# Designing a helical minibinder for a phage tail tube protein

An acidic protein surface poses a chemical problem: its carboxylates must exchange water for other partners, while the nonpolar groups between them need cover. The site studied here, on a Pseudomonas phage tail tube protein, mixed glutamates with leucines and tyrosines across several strands and loops. Computation supplied all the structures and every judgment of whether a change strengthened, weakened or preserved binding; nothing was measured.

Target sequence: MGAEKEEQGNAAISGAKDHGPGVGGIRTTITKGDIVRRINFGEIDYLSWTPRNFLLNASNPVTGGKANIEFESNLDLIENTEYVIGSGLDLVEAYCEIEEFMGFPYSTSGKITFTTLTKVEGVVNVAGKFDFDIINAQDPAEIIHVNCPGFVVSSKV

Starting binder: MEETKEERKERIERKVLEAFRALHRQLRAEKVDTKEGFKIVASFNEDPEKAMEELKKFKEKLKSEELKKLAEEVLELIEELKKEE

This is the structural model for those sequences.
Amino acid sequence: MGAEKEEQGNAAISGAKDHGPGVGGIRTTITKGDIVRRINFGEIDYLSWTPRNFLLNASNPVTGGKANIEFESNLDLIENTEYVIGSGLDLVEAYCEIEEFMGFPYSTSGKITFTTLTKVEGVVNVAGKFDFDIINAQDPAEIIHVNCPGFVVSSKV
Amino acid sequence: MEETKEERKERIERKVLEAFRALHRQLRAEKVDTKEGFKIVASFNEDPEKAMEELKKFKEKLKSEELKKLAEEVLELIEELKKEE
Repeated sequence: MGAEKEEQGNAAISGAKDHGPGVGGIRTTITKGDIVRRINFGEIDYLSWTPRNFLLNASNPVTGGKANIEFESNLDLIENTEYVIGSGLDLVEAYCEIEEFMGFPYSTSGKITFTTLTKVEGVVNVAGKFDFDIINAQDPAEIIHVNCPGFVVSSKV
Repeated sequence: MEETKEERKERIERKVLEAFRALHRQLRAEKVDTKEGFKIVASFNEDPEKAMEELKKFKEKLKSEELKKLAEEVLELIEELKKEE
């Protein structure tokens, strides 16, 4: 049983910010046919939550940014509410890129729930879970399943 | 038939956000870092003038004509929104 490398317990950010880099991780299982990959998006490159604007981008530090996951919403997000993933301002837009589908998966569908959504002195704290599919527009039989049963991320200064 | 000034502002704001979404989708498709786009959207919510200046600078760094076109569309829509002040 191995342990992930983690920053010290003082991951708290000096001076509160509600956007920019963050801390935490998004441990994700990605399935394509018989292939199962488990990726921790542990570099929280951007996290912002303001009225009608939620932005989260994270990448895998081992791959140098070649694997990343993104969520974008213009909804007034509410804790413990299930949101539909798809295209459009009234849906949460999700994207996940790994080596096997670089640049071309184009439709998504699924769900995301934010189990914690707080902002305390400008520090954004988000916990949630998601399950969505990425369907290759050029080969619709190619479906990539993306699942995270629980993640925790926070903004830093 | 007659929308209020507040309704027109909101309609144009939604168009700005839709244009940002289109820009971000194209950034992903071309493997261009989306962090700058996210930062600019955050600026737009607080200070549209600052967001326009940041977007003009970002547009000049873009190599793709499609990306430049999408960035210009965002700029045009923010200008339209400013007319509603």

The 85-residue binder met the target mainly through its first two helices. Each candidate was built from, and compared with, the best design so far, called the baseline.

## L17I/R28V

The modelled interface deteriorated sharply, and no reliable pose emerged. In the binder's first helix, Leu17 had rested against target Asn74 and Leu89, while Arg28 had formed salt bridges with target Glu70 and Glu72. Valine cannot supply that charge, and both β-branched replacements suit helices less well.

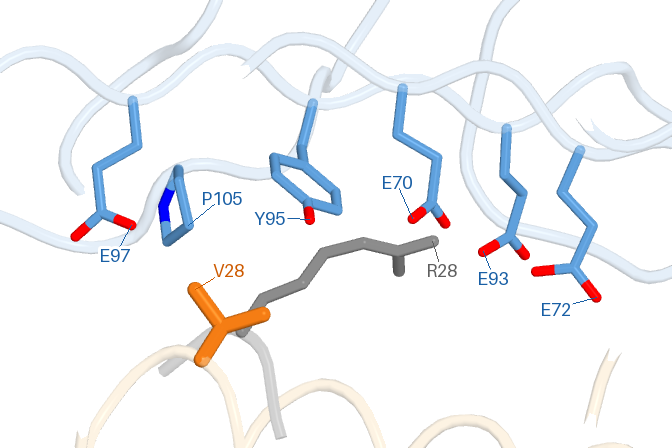
R28V near target Glu70, Glu72 and Tyr95, with the old side chain gray, the new one orange and target residues blue, as in all close-ups. The close-ups each come from a single predicted structure, whose polar contacts are dashed; the text counts only contacts that most of the models share.

## R21K/F38S

This pair was computed to be unfavorable. In helix 1, Lys21 kept arginine's salt bridge to target Glu72 but lost the bridge to Glu93 and hydrogen bonds to Asn74 and the Gly88 backbone. In helix 2, Ser38 bonded to target Glu70 but surrendered most of phenylalanine's packing, including against Tyr46. Either loss could have mattered.

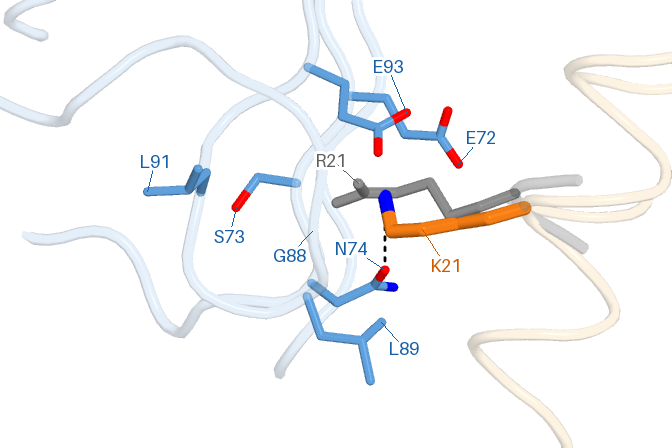
R21K among target Glu72, Asn74, Gly88 and Glu93.

## L17Y/E18L/R21Y/F38I

These changes were predicted to be very harmful, leaving the binder's placement uncertain. They altered several side chains touching target Leu89 and removed both the charge of binder Arg21 and the ring of Phe38, so no single cause could be assigned.

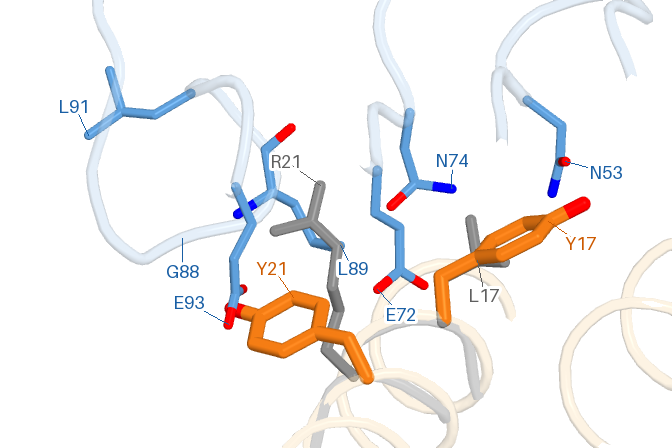
R21Y and L17Y laid onto the earlier pose, near target Asn74, Leu89 and Glu93.

## K39Y/V41K

This candidate was predicted to be harmless but no better, and the baseline stood. Binder position 39, in helix 2, moved from target Tyr46 to His19. Lys41 reached target Glu72 and Asn74, whereas valine had only grazed Asn53 and Leu55. The pose shifted, and binder His24 switched its hydrogen bond from target Glu72 to Glu70. Gains and losses apparently balanced.

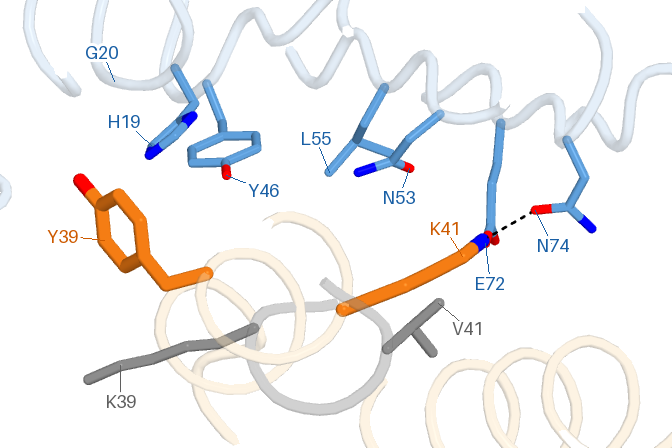
K39Y and V41K with target His19, Tyr46, Glu72 and Asn74.

## E10S/R14Y

The modelled interface deteriorated. Binder position 10 had no lasting contact in either form. Tyr14 still lay against target Leu89 but lacked arginine's salt bridge to Asp90, the likelier source of the decline.

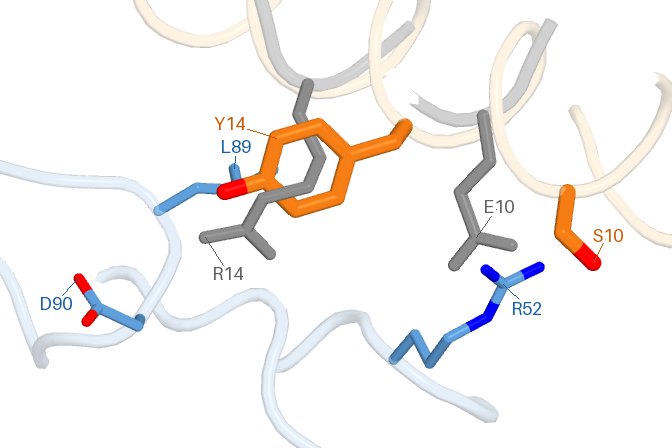
R14Y and E10S with target Arg52, Leu89 and Asp90.

## R28T/V41I

The combination was computed to be unfavorable. Binder Thr28 scarcely reached target Glu70 and Tyr95, forfeiting arginine's packing and salt bridges. Ile41 made only glancing contacts and offered little apparent compensation.

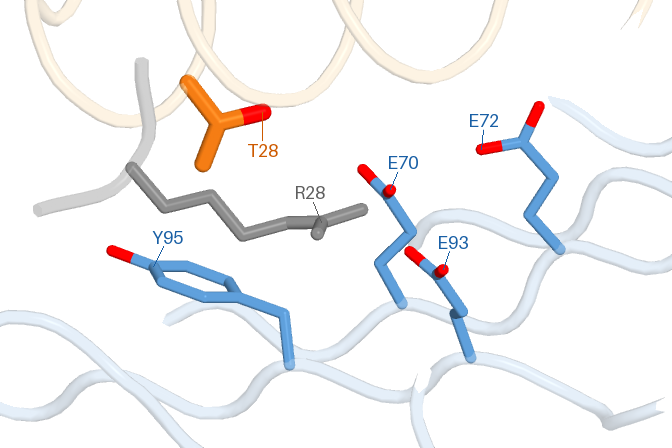
R28T facing target Glu70, Glu72 and Tyr95.

## K39H/V41K

The modelled interface improved, and this candidate became the baseline. Binder His39 packed against target His19 instead of Tyr46, and Lys41 paired with target Glu72 and bonded to Asn74. Binder Arg21 and His24 released their bonds to Glu72, with His24 settling against target Leu55 and Glu70. Because K39Y/V41K had been neutral, histidine evidently suited position 39 better than tyrosine alongside Lys41, perhaps through its smaller ring.

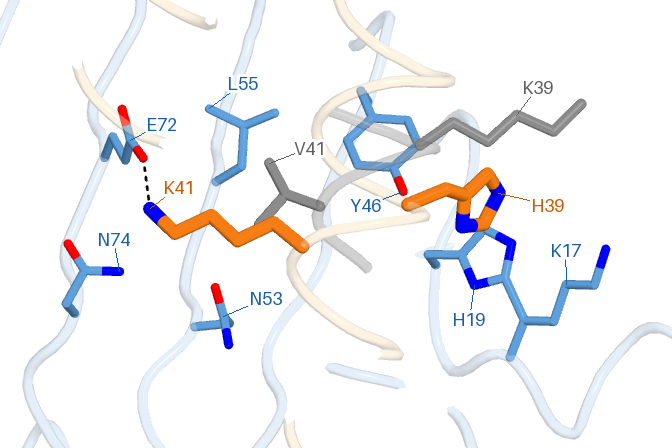
K39H and V41K with target His19, Tyr46, Glu72 and Asn74.

## E13A/E18D/K31Q/F38I

Together these were predicted to be harmful. Gln31, in the binder's loop, lost lysine's salt bridge to target Glu97. Ile38 retained target Tyr46 and Leu55 but no longer covered Ser48, Asn53 or Phe54, suggesting a need for a broader side chain. Binder Ala13 lost only a marginal contact, and Asp18 still touched target Leu89.

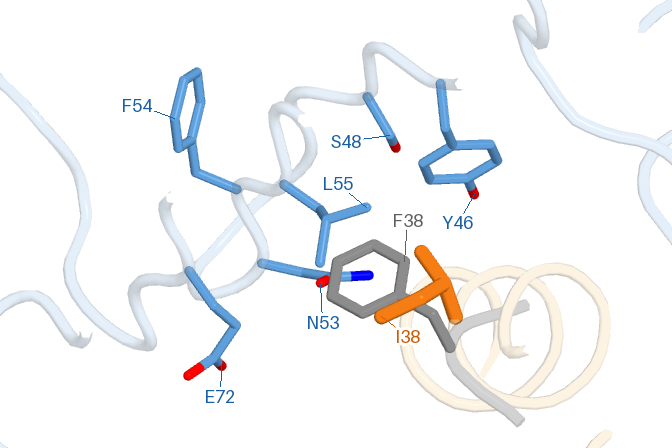
F38I over target Tyr46, Ser48, Asn53, Phe54 and Leu55.

## E18W/R28I/H39F/N45D

The modelled interface deteriorated greatly, and the pose moved. Binder Ile28 lay against target Glu97, unable to replace arginine's bridge to Glu70. Binder Asp45 lost asparagine's hydrogen bonds to target Arg52 and the Pro51 backbone. Phe39 left target His19 for Tyr46, while Trp18 stayed on target Leu89. Added hydrophobic bulk seemingly could not offset the lost polar contacts.

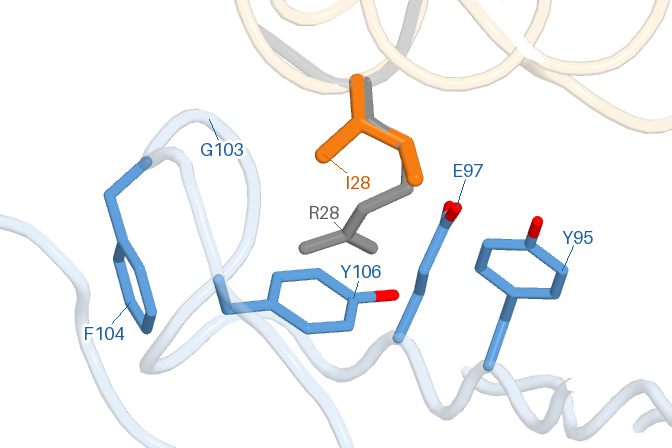
R28I near target Tyr95, Glu97 and Phe104, with the old binder laid onto the new pose.

## A51G/L75I

This pair was computed to be unfavorable. Neither position, in binder helices 3 and 4, touched the target consistently, so the contacts offered no explanation. Glycine's flexibility may have weakened its helix.

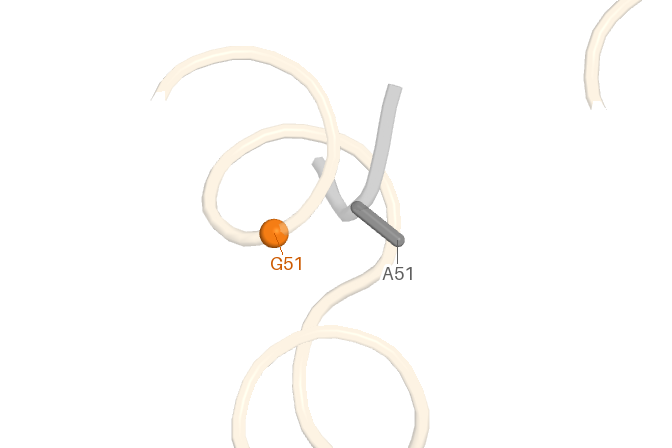
A51G, with no target residue close enough to draw.

## R21I/H39K

The changes were predicted to be harmful and shifted the pose. Binder Ile21 packed on target Asn74 and Leu89, but could not reproduce arginine's bridge to Glu93 or its hydrogen bonds to Asn74 and the Gly88 and Leu91 backbones. Binder Lys39 returned from target His19 to Tyr46.

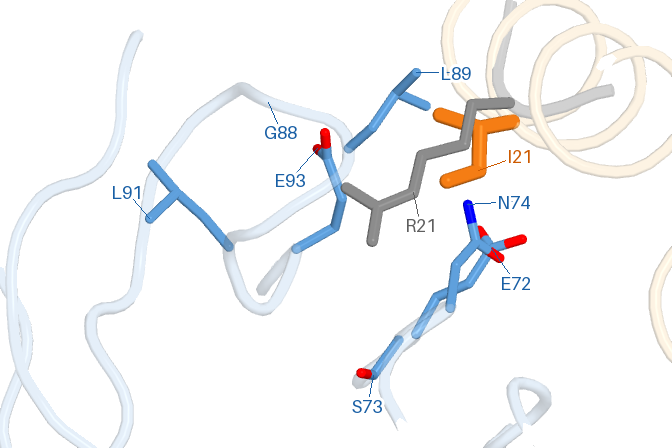
R21I beside target Asn74, Gly88, Leu89, Leu91 and Glu93.

## R14K/R21L/K31E/F38D

This set was computed to be strongly unfavorable. Binder positions 14, 21 and 31 lost their salt bridges to target Asp90, Glu93 and Glu97, respectively, even though Lys14 remained positive. Binder Asp38 also placed negative charge near target Glu70, probably adding repulsion.

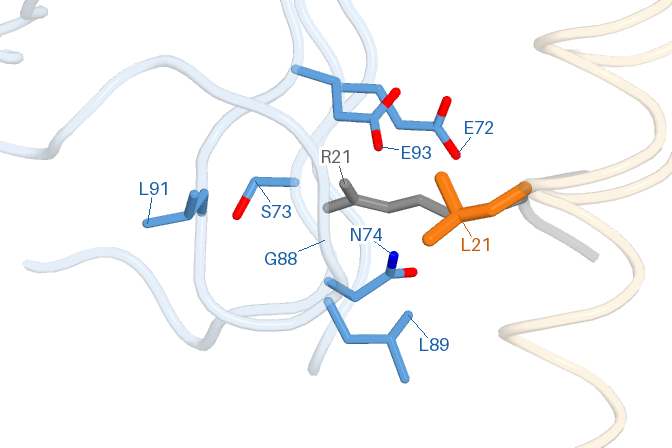
R21L near target Asn74, Leu89 and Glu93.

## R21L/R28P/T34R/K35D

The modelled interface deteriorated severely. Binder Leu21 offered packing without polar bonds. Pro28 touched target Tyr95 but lost the Glu70 bridge and may have distorted helix 1. In helix 2, Arg34 took up target Glu70 and Asp35 stayed against target Tyr46, evidently too little to compensate.

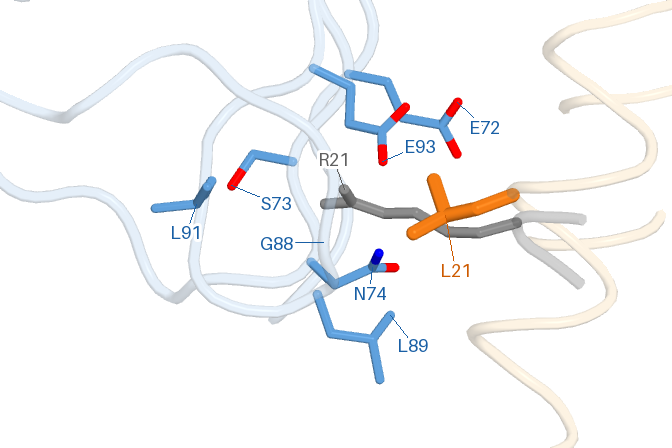
R21L with target Glu72, Leu89 and Glu93.

## E18Q/R21N

The pair was predicted to be harmful. Binder Gln18 preserved packing on target Leu89, but Asn21 only brushed the residues around it, and His24 lost target Leu55 and Glu70. Polarity without arginine's reach and charge appeared insufficient.

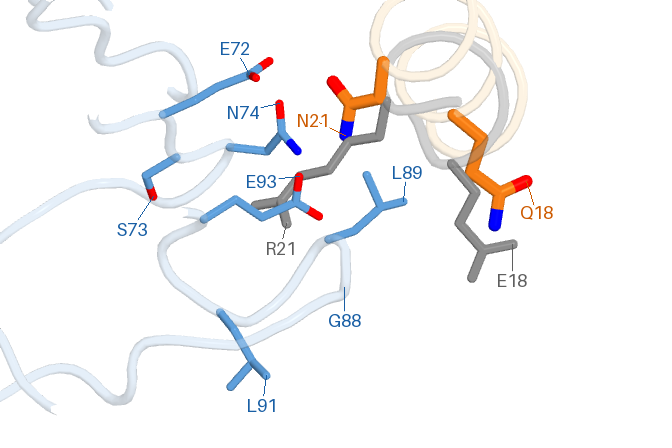
R21N and E18Q near target Asn74, Leu89 and Glu93.

## R21Y/R25K

These changes were computed to be unfavorable. Binder Tyr21 hydrogen-bonded to target Glu93 and the Gly88 backbone, but lost the salt bridge and the bonds to Asn74 and Leu91. Lys25, a turn along the helix, kept its bridge to target Glu93 and added a bond to Ser87, making position 21 the likelier cause.

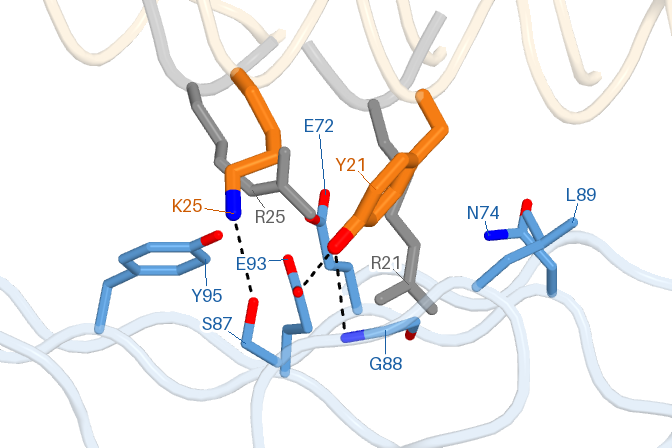
R21Y and R25K with target Ser87, Gly88, Leu89 and Glu93.

## E13D/F44Y/E66R/E85L

The modelled interface improved, making this the new baseline. In helix 1, Asp13 formed a salt bridge with target Arg52, which glutamate had only grazed. Tyr44 in helix 2 approached the same arginine lightly, while binder Arg66 and Leu85 made no lasting target contact. The new bridge was a plausible contributor, but no change was tested alone.

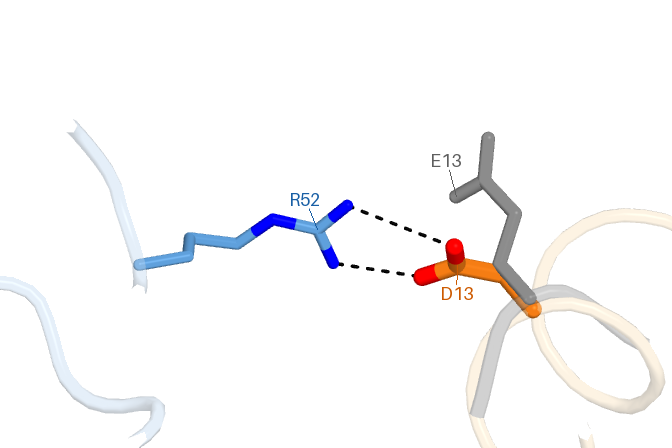
E13D beside target Arg52.

## A51G/K69E

This candidate was predicted to be harmful. Both binder positions lay away from the interface, so contacts did not explain the result. A second decline involving Gly51 was consistent with a less stable helix, without proving it.

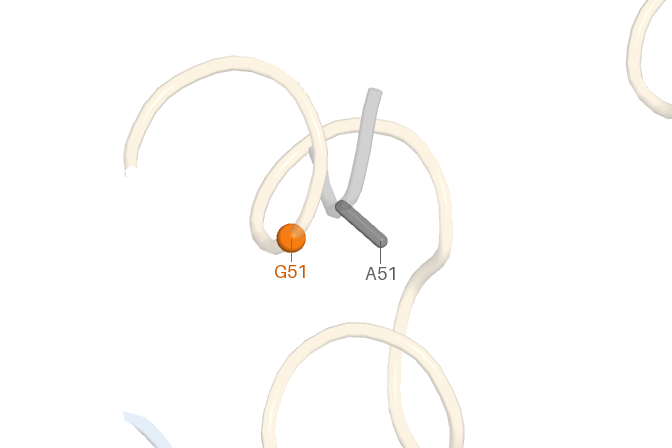
A51G, shown without target residues because none lies nearby.

## The final design

The best design carried K39H/V41K and E13D/F44Y/E66R/E85L. Its interface was confidently modelled, and its predicted binding was far better than that of the starting binder.

Final binder: MEETKEERKERIDRKVLEAFRALHRQLRAEKVDTKEGFHIKASYNEDPEKAMEELKKFKEKLKSERLKKLAEEVLELIEELKKEL

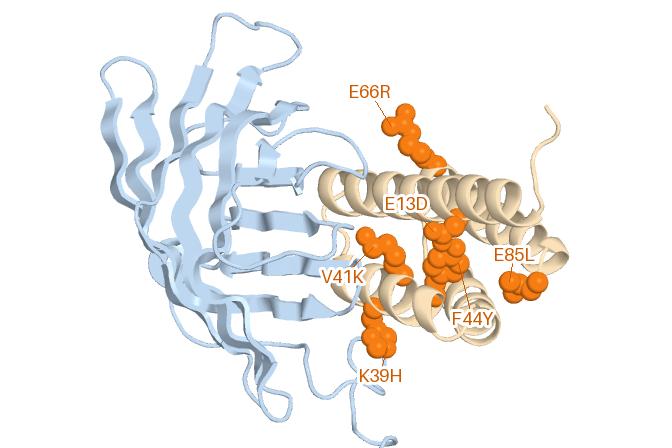
The final complex, with the target pale blue, the binder pale orange and side chains that differ from the start as orange spheres.

## What the target asks of a binder

The predictions favor long, positive binder side chains facing the target's acids: Arg14 for Asp90, Arg21 and Arg25 for Glu93, Arg28 for Glu70 and Glu93, Lys31 for Glu97, and Lys41 for Glu72. Arg21 appears especially valuable because it also bonds to the target's loop backbone. Every candidate replacing Arg21, Arg28 or Phe38 fared worse, although each carried other changes.

For packing, the models favor binder Leu17 on target Leu89, His24 on Leu55, and the broad ring of Phe38 across Tyr46, Phe54 and Leu55. At the edges, they favor binder His39 bonded to target His19, and binder Asp13 and Asn45 engaging target Arg52.

They disfavor short or uncharged replacements for the central arginines, negative charge near the target's glutamates, and probably proline or glycine within the binder's helices.